User: How can a small helical binder cover an exposed hydrophobic patch while also suiting the acidic and basic side chains around it? My target is a PTS EIIB type-4 domain-containing protein from Bacillota.

Target sequence: MIKVLRVDDRLLHGQVAQSWTSFYHIDKIFIINDEVENDEFSKVTLNLAKPKNVELLFYELAACRDALLDALENDDRVMVIVENFSDAWQLHEILPTIHSINVGGYRNKSDKEAIVLNRFVILRKEDIEICQRLMNKGVKLEIRQIPAEKEQLIDLSEVRHGTG

Starting 87-residue minibinder: GFSAGLMNPGELAEFRAYLKEKALAILRGEEKDASELYELQEIAKKASDDKRVRRRLGFIAQGALVAHDRSDGTEAQRLEMIEVVEQ

Structure prediction before any mutation:
Amino acid sequence: MIKVLRVDDRLLHGQVAQSWTSFYHIDKIFIINDEVENDEFSKVTLNLAKPKNVELLFYELAACRDALLDALENDDRVMVIVENFSDAWQLHEILPTIHSINVGGYRNKSDKEAIVLNRFVILRKEDIEICQRLMNKGVKLEIRQIPAEKEQLIDLSEVRHGTG
Amino acid sequence: GFSAGLMNPGELAEFRAYLKEKALAILRGEEKDASELYELQEIAKKASDDKRVRRRLGFIAQGALVAHDRSDGTEAQRLEMIEVVEQ
Repeated sequence: MIKVLRVDDRLLHGQVAQSWTSFYHIDKIFIINDEVENDEFSKVTLNLAKPKNVELLFYELAACRDALLDALENDDRVMVIVENFSDAWQLHEILPTIHSINVGGYRNKSDKEAIVLNRFVILRKEDIEICQRLMNKGVKLEIRQIPAEKEQLIDLSEVRHGTG
Repeated sequence: GFSAGLMNPGELAEFRAYLKEKALAILRGEEKDASELYELQEIAKKASDDKRVRRRLGFIAQGALVAHDRSDGTEAQRLEMIEVVEQ
């Protein structure tokens, strides 16, 4: 079972690890990221954030399909984490039954056309386009740092070119 | 101090050395106050155009902060993190 798909530009960190894994009773965390999968330093660092009794697994984007499809069919409770919306889109194409994506911290470099949704989330032009495509497929995009927070829904229906 | 924003190669080298020093001080128990390391983590996110550089810098801070904040961390985990940061 895939319990949550999360976009977080820090991937896994202590607050995310404890709050979300406790809330969903997570058995496994999948970090899907090409650069992390190929970097032992990153794996050591991210493993330090892993709660006890939770398995942390790393996949490249091109190699994650079978693991994701298996997670849908088995009883393990899985949290999936990607670092950006481009990767979230590719995962949604593999998992079109996912109707909700959690957005954590996402404050990459801004540009002239970026919009600030709150103090944790800034969407660049390309992010806006991807979020609109996801929402057009019926995906709820909600901002929460921890599960106890009220969901802030991303609503881009009135965004036309970032300027009023 | 260090300003948020893109750094040239010399500034990146200085920032990396300073960040490593502060991370190791936390990991070794020589410093108890992690507030500066949290600030350095935010600076690291904007320091380079190169995603691999940003990730490496950010993860140096993150590894030390997790080891500092985690109540159930082990000495072995802390020592492993020290080893990879020193490399």

Expert: It has to match both shape and charge. Binder helices 3 and 4 lie against the target helix bearing Phe41, Val44, Thr45 and Leu48, while binder helix 2 faces charged loops. All structures and outcomes here are computed predictions, with nothing measured experimentally.

User: What does Arg55→Leu/Phe59→Ser do to the binder?

Expert: Both sit on helix 3. Arg55 forms salt bridges with target Glu35 and Glu83 and touches Val36, while Phe59 rests against target Phe41, Ser42, Thr45 and Leu46. The variant ranks lower than the start and has no reliable pose. Losing either the charge pairing or the aromatic packing could be responsible.

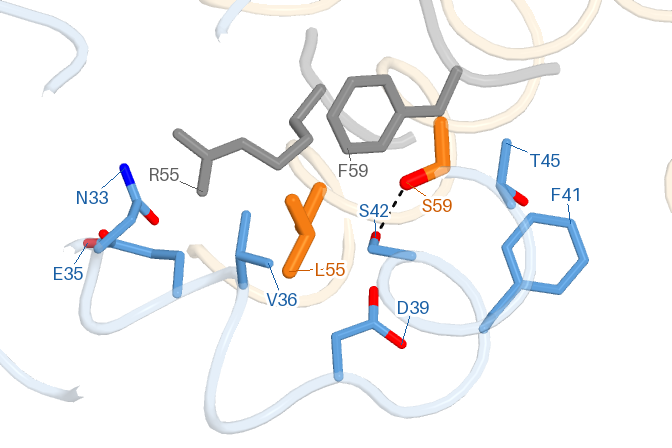
Arg55→Leu/Phe59→Ser near target Glu35, Phe41 and Thr45, with old side chains gray, new ones orange and target residues blue. In every panel, a dashed line is a polar contact in that particular model; the discussion ignores those that don't recur across predictions.

User: And Gln77→His?

Expert: Gln77, on helix 4, leans on target Leu48. The mutation is predicted to be deleterious, and the binder's placement becomes uncertain. A rigid ring may fit here less easily than flexible glutamine.

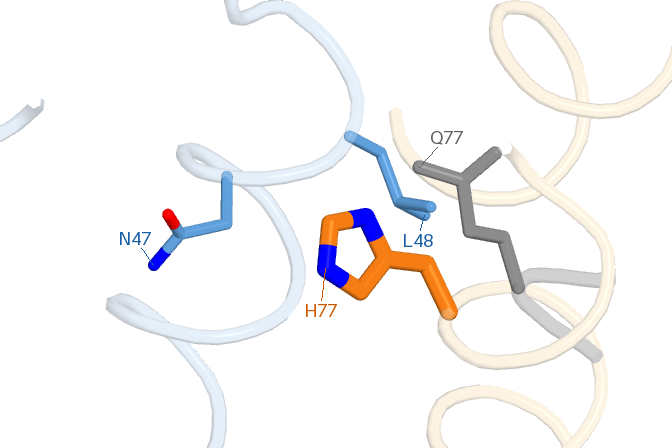
Gln77→His beside target Asn47 and Leu48.

User: What about Gly63→Ile?

Expert: Gly63, on helix 3, only grazes target Thr45 and Leu48. Isoleucine underperforms in silico, without a dependable pose. Glycine probably lets the helices approach closely, leaving little room for a branched side chain.

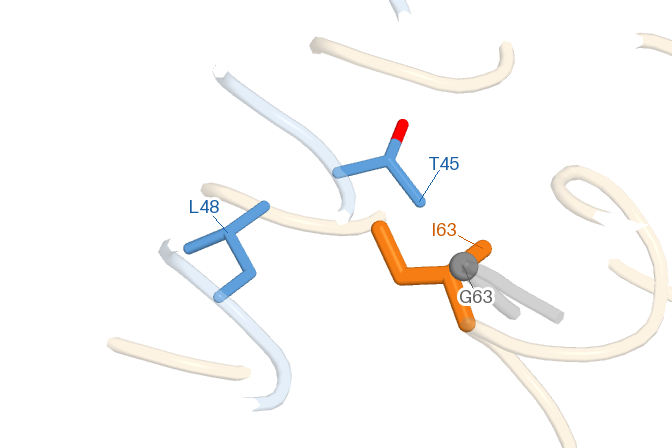
Gly63→Ile facing target Thr45 and Leu48.

User: How does Glu42→Gln/Asp49→Glu fare?

Expert: Glu42 on helix 2 brushes target Arg107, and Asp49 in the following loop brushes target Lys109. The pair ranks lower, with no clear docking arrangement. One mutation removes a charge and the other lengthens a side chain, but such faint contacts don't explain the result.

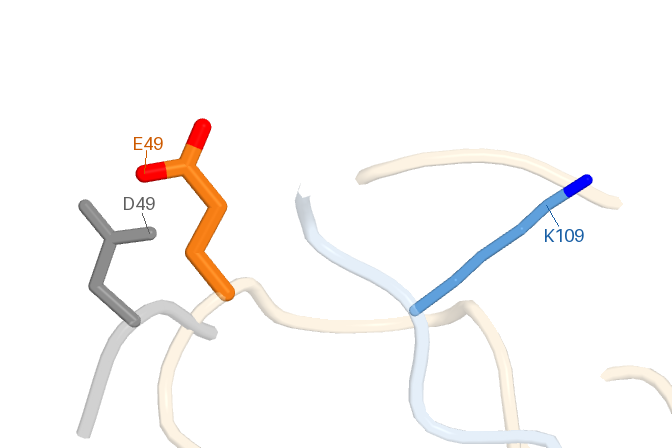
Asp49→Glu near target Lys109.

User: What happens with Arg55→Asp?

Expert: Arg55 still bridges target Glu35 and Glu83, since the start remains the best design so far. This variant ranks far lower and cannot be placed confidently. Aspartate presumably turns attraction to those two carboxylates into repulsion.

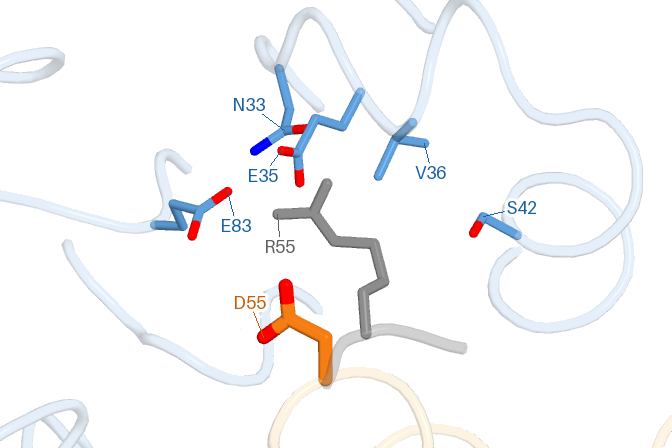
Arg55→Asp with target Glu35, Val36 and Glu83.

User: And Arg52→Phe/Phe59→His?

Expert: Arg52 on helix 3 pairs with target Glu35, and Phe59 covers the patch around target Phe41. The variant underperforms badly in silico, leaving no trustworthy pose. The missing charge, the smaller and more polar ring at 59, or both may be to blame.

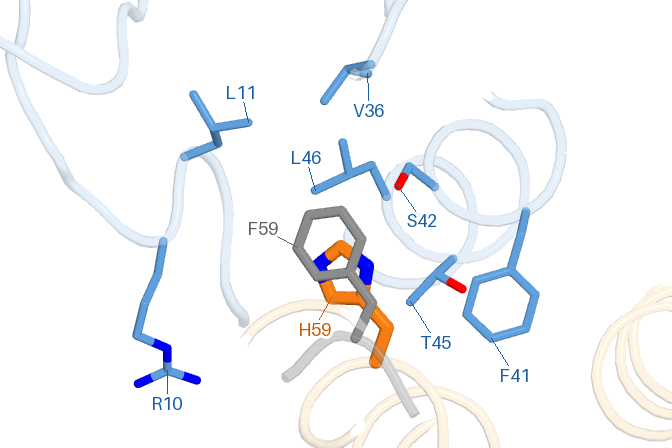
Phe59→His among target Phe41, Ser42, Thr45 and Leu46.

User: What about Glu83→Arg on the binder?

Expert: The binder's Glu83, on helix 4, has no consistent target contact. With arginine, the modelled interface improves. Arg83 makes a salt bridge with target Glu40, so a long, positive side chain seems to suit this acidic edge. This becomes the best design so far.

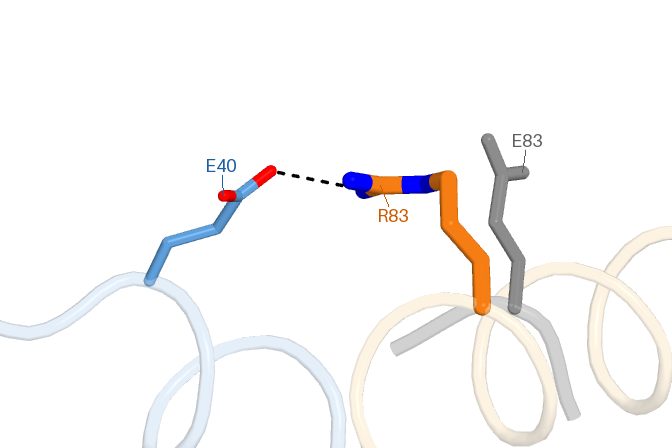
Binder Glu83→Arg beside target Glu40.

User: From there, what does Arg52→Ala/Phe59→Lys do?

Expert: Arg52 now only skims target Glu35, while Phe59 keeps its place against target Phe41 and Leu46. The pair is predicted to be strongly deleterious, and its pose is uncertain. Burying lysine's charge is a plausible cost, though it cannot be separated from the effect of alanine.

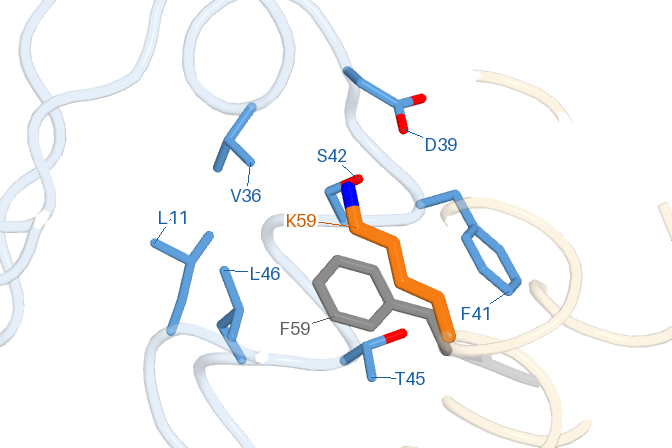
Phe59→Lys laid onto the earlier design's pose, near target Phe41, Thr45 and Leu46.

User: And Arg70→Tyr?

Expert: From a binder loop, Arg70 hydrogen-bonds to the backbone of target Leu48 and Lys50. Tyrosine ranks far lower, with no reliable placement. It probably cannot reproduce the way arginine donates several hydrogen bonds to carbonyls at the end of a helix.

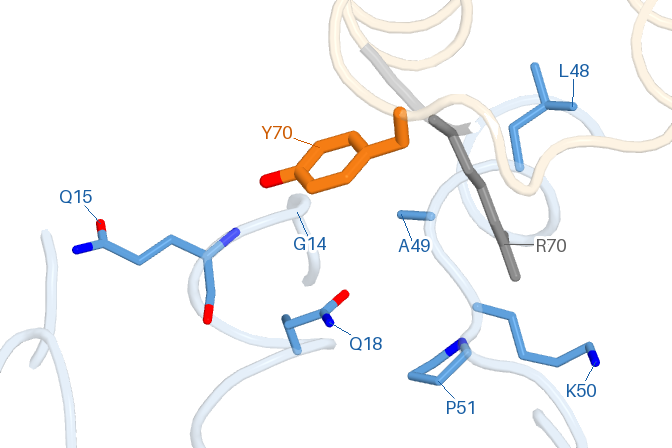
Arg70→Tyr near target Leu48, Ala49 and Lys50.

User: How about Lys46→Asp?

Expert: Lys46, on helix 2, lies near target Arg107 in the starting model but has no stable contact in the best design so far. Aspartate outperforms it in silico and is kept. Asp46 lightly touches target Lys109. Elsewhere, binder Val85 meets target Phe41, and binder Arg55 loses a hydrogen bond to target Asn33. A better charge match with the basic loop is the likely benefit.

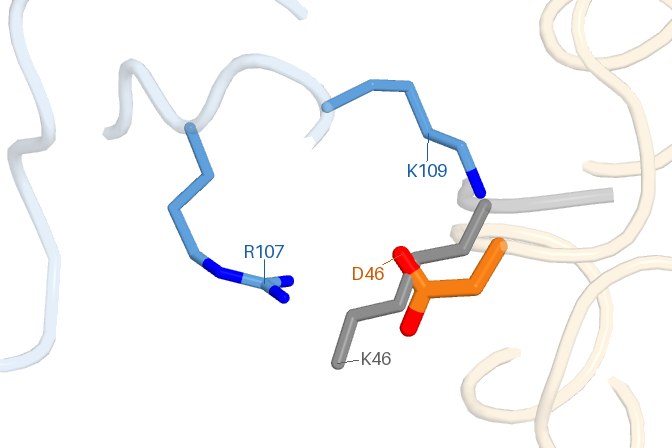
Lys46→Asp with target Arg107 and Lys109.

User: What does Lys51→Val/Gln62→Leu do?

Expert: On helix 3, Lys51 pairs with target Glu83, while Gln62 hydrogen-bonds to the backbone of target Leu12 and touches Thr45. The variant ranks higher, and both mutations carry forward. Val51 grazes target Asp9 and Glu83, and Leu62 nestles against target Thr45 and Ala49.

Binder Asp46 gains a salt bridge to target Lys109, and binder Arg54 gains one to target Asp9 plus a hydrogen bond to the backbone of target Arg107. Binder Val85 loses its contact. Added nonpolar packing and rearranged charge pairs may outweigh the losses, but neither mutation can be credited alone.

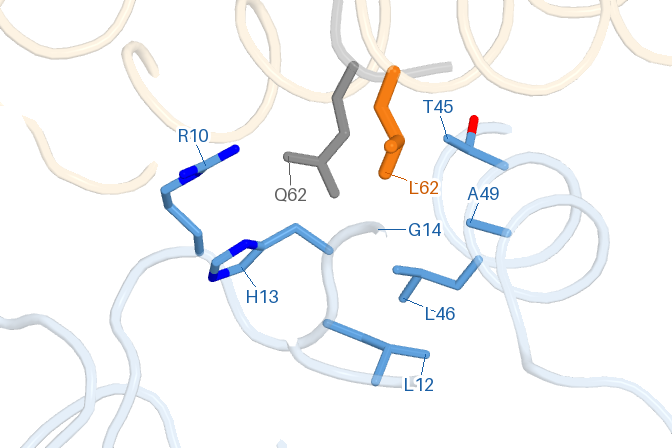
Gln62→Leu near target Leu12, Thr45 and Ala49.

User: And Asp46→Glu/Phe59→Glu?

Expert: Going in, Asp46 pairs with target Arg107 and Lys109, and Phe59 covers its usual patch. The modelled interface deteriorates sharply. Glu46 keeps only the bridge to target Arg107. Glu59 hydrogen-bonds to target Ser42, but loses target Leu46 and sits near the like charge of target Asp39. Binder Arg55 also slips off target Arg10, although binder Val85 regains target Phe41. An acid in this largely nonpolar spot seems the likelier problem, but both mutations may contribute.

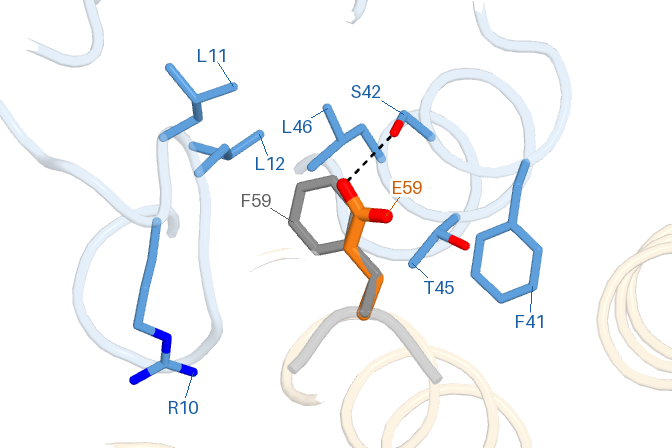
Phe59→Glu among target Phe41, Ser42, Thr45 and Leu46.

User: What about Phe59→Tyr/Met81→Gln?

Expert: Phe59 contacts target Phe41, Ser42, Thr45 and Leu46, and Met81 on helix 4 lies across target Phe41, Thr45 and Leu48. The pair is predicted to be beneficial and gives the new best design so far. Tyr59 keeps the ring's packing and adds a hydrogen bond to the backbone of target Arg10. Gln81 gives up target Phe41 but retains the other two contacts and hydrogen-bonds to target Thr45, which binder Leu62 no longer touches. Either new hydrogen bond could account for the gain.

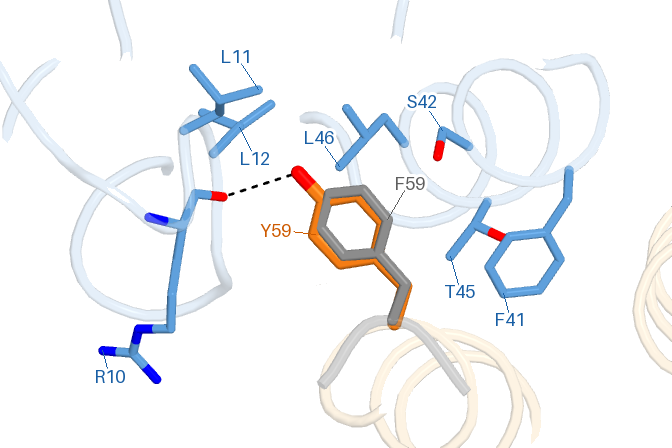
Phe59→Tyr with target Arg10, Phe41, Thr45 and Leu46.

User: What happens with Tyr59→Phe alone?

Expert: This removes the hydroxyl that reaches the backbone of target Arg10. It is predicted to be about neutral, so the tyrosine design stays. Phe59 packs against the same residues, and binder Arg70 picks up a hydrogen bond to the backbone of target Lys50. The ring apparently matters more than the hydroxyl, which points to Met81→Gln as the likelier source of the preceding gain.

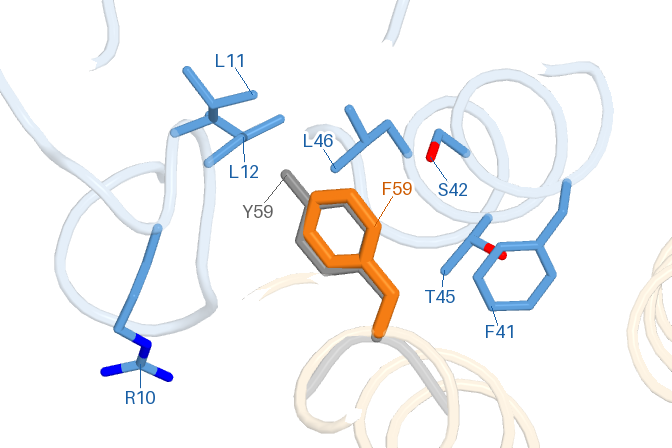
Tyr59→Phe with target Arg10, Phe41, Thr45 and Leu46.

User: And Asp49→His/Arg55→Ala?

Expert: Asp49 now touches target Ser110. Arg55 bridges target Glu35 and Glu83, lies along target Arg10 and Leu11, and hydrogen-bonds to the backbone of target Asp9. The variant ranks far lower, lacks a dependable pose and is not kept. Losing so well connected an arginine probably hurts, in line with its other replacements, though histidine may add to the cost.

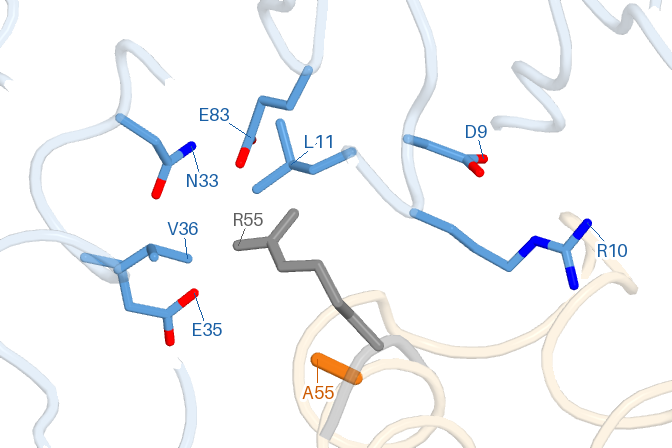
Arg55→Ala laid onto the earlier design's pose, near target Asp9, Arg10, Glu35 and Glu83.

User: Which design is best overall, and what does this target want from a binder?

Expert: The best carries Lys46→Asp/Lys51→Val/Phe59→Tyr/Gln62→Leu/Met81→Gln/Glu83→Arg. It ranks far higher than the start, and its interface is confidently predicted.

Its sequence: GFSAGLMNPGELAEFRAYLKEKALAILRGEEKDASELYELQEIAKDASDDVRVRRRLGYIALGALVAHDRSDGTEAQRLEQIRVVEQ

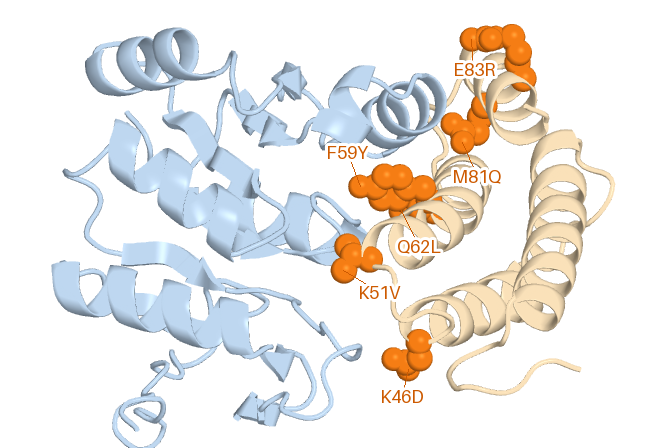
The whole final complex, with the target pale blue, the binder pale orange and side chains that differ from the start as orange spheres.

At the center, the predictions favor phenylalanine or tyrosine at binder position 59, over target Phe41 and Leu46. They also favor arginine at binder 55, between target Glu35 and Glu83, and at binder 70, against the target backbone at Leu48. Along the target's Thr45 and Leu48, the binder does best keeping Gly63 and Gln77, probably helped by a hydrogen-bonding glutamine at 81. Binder Val51 and Leu62 are favored as a pair.

At the edges, the predictions favor complementary charges: aspartate at binder 46 for target Arg107 and Lys109, and arginine at binder 83 for target Glu40. They disfavor an acid at binder 55, a bulky isoleucine at 63, tyrosine at 70 and histidine at 77. Serine, histidine and charged side chains at 59 also look best avoided, although each appears only alongside another mutation.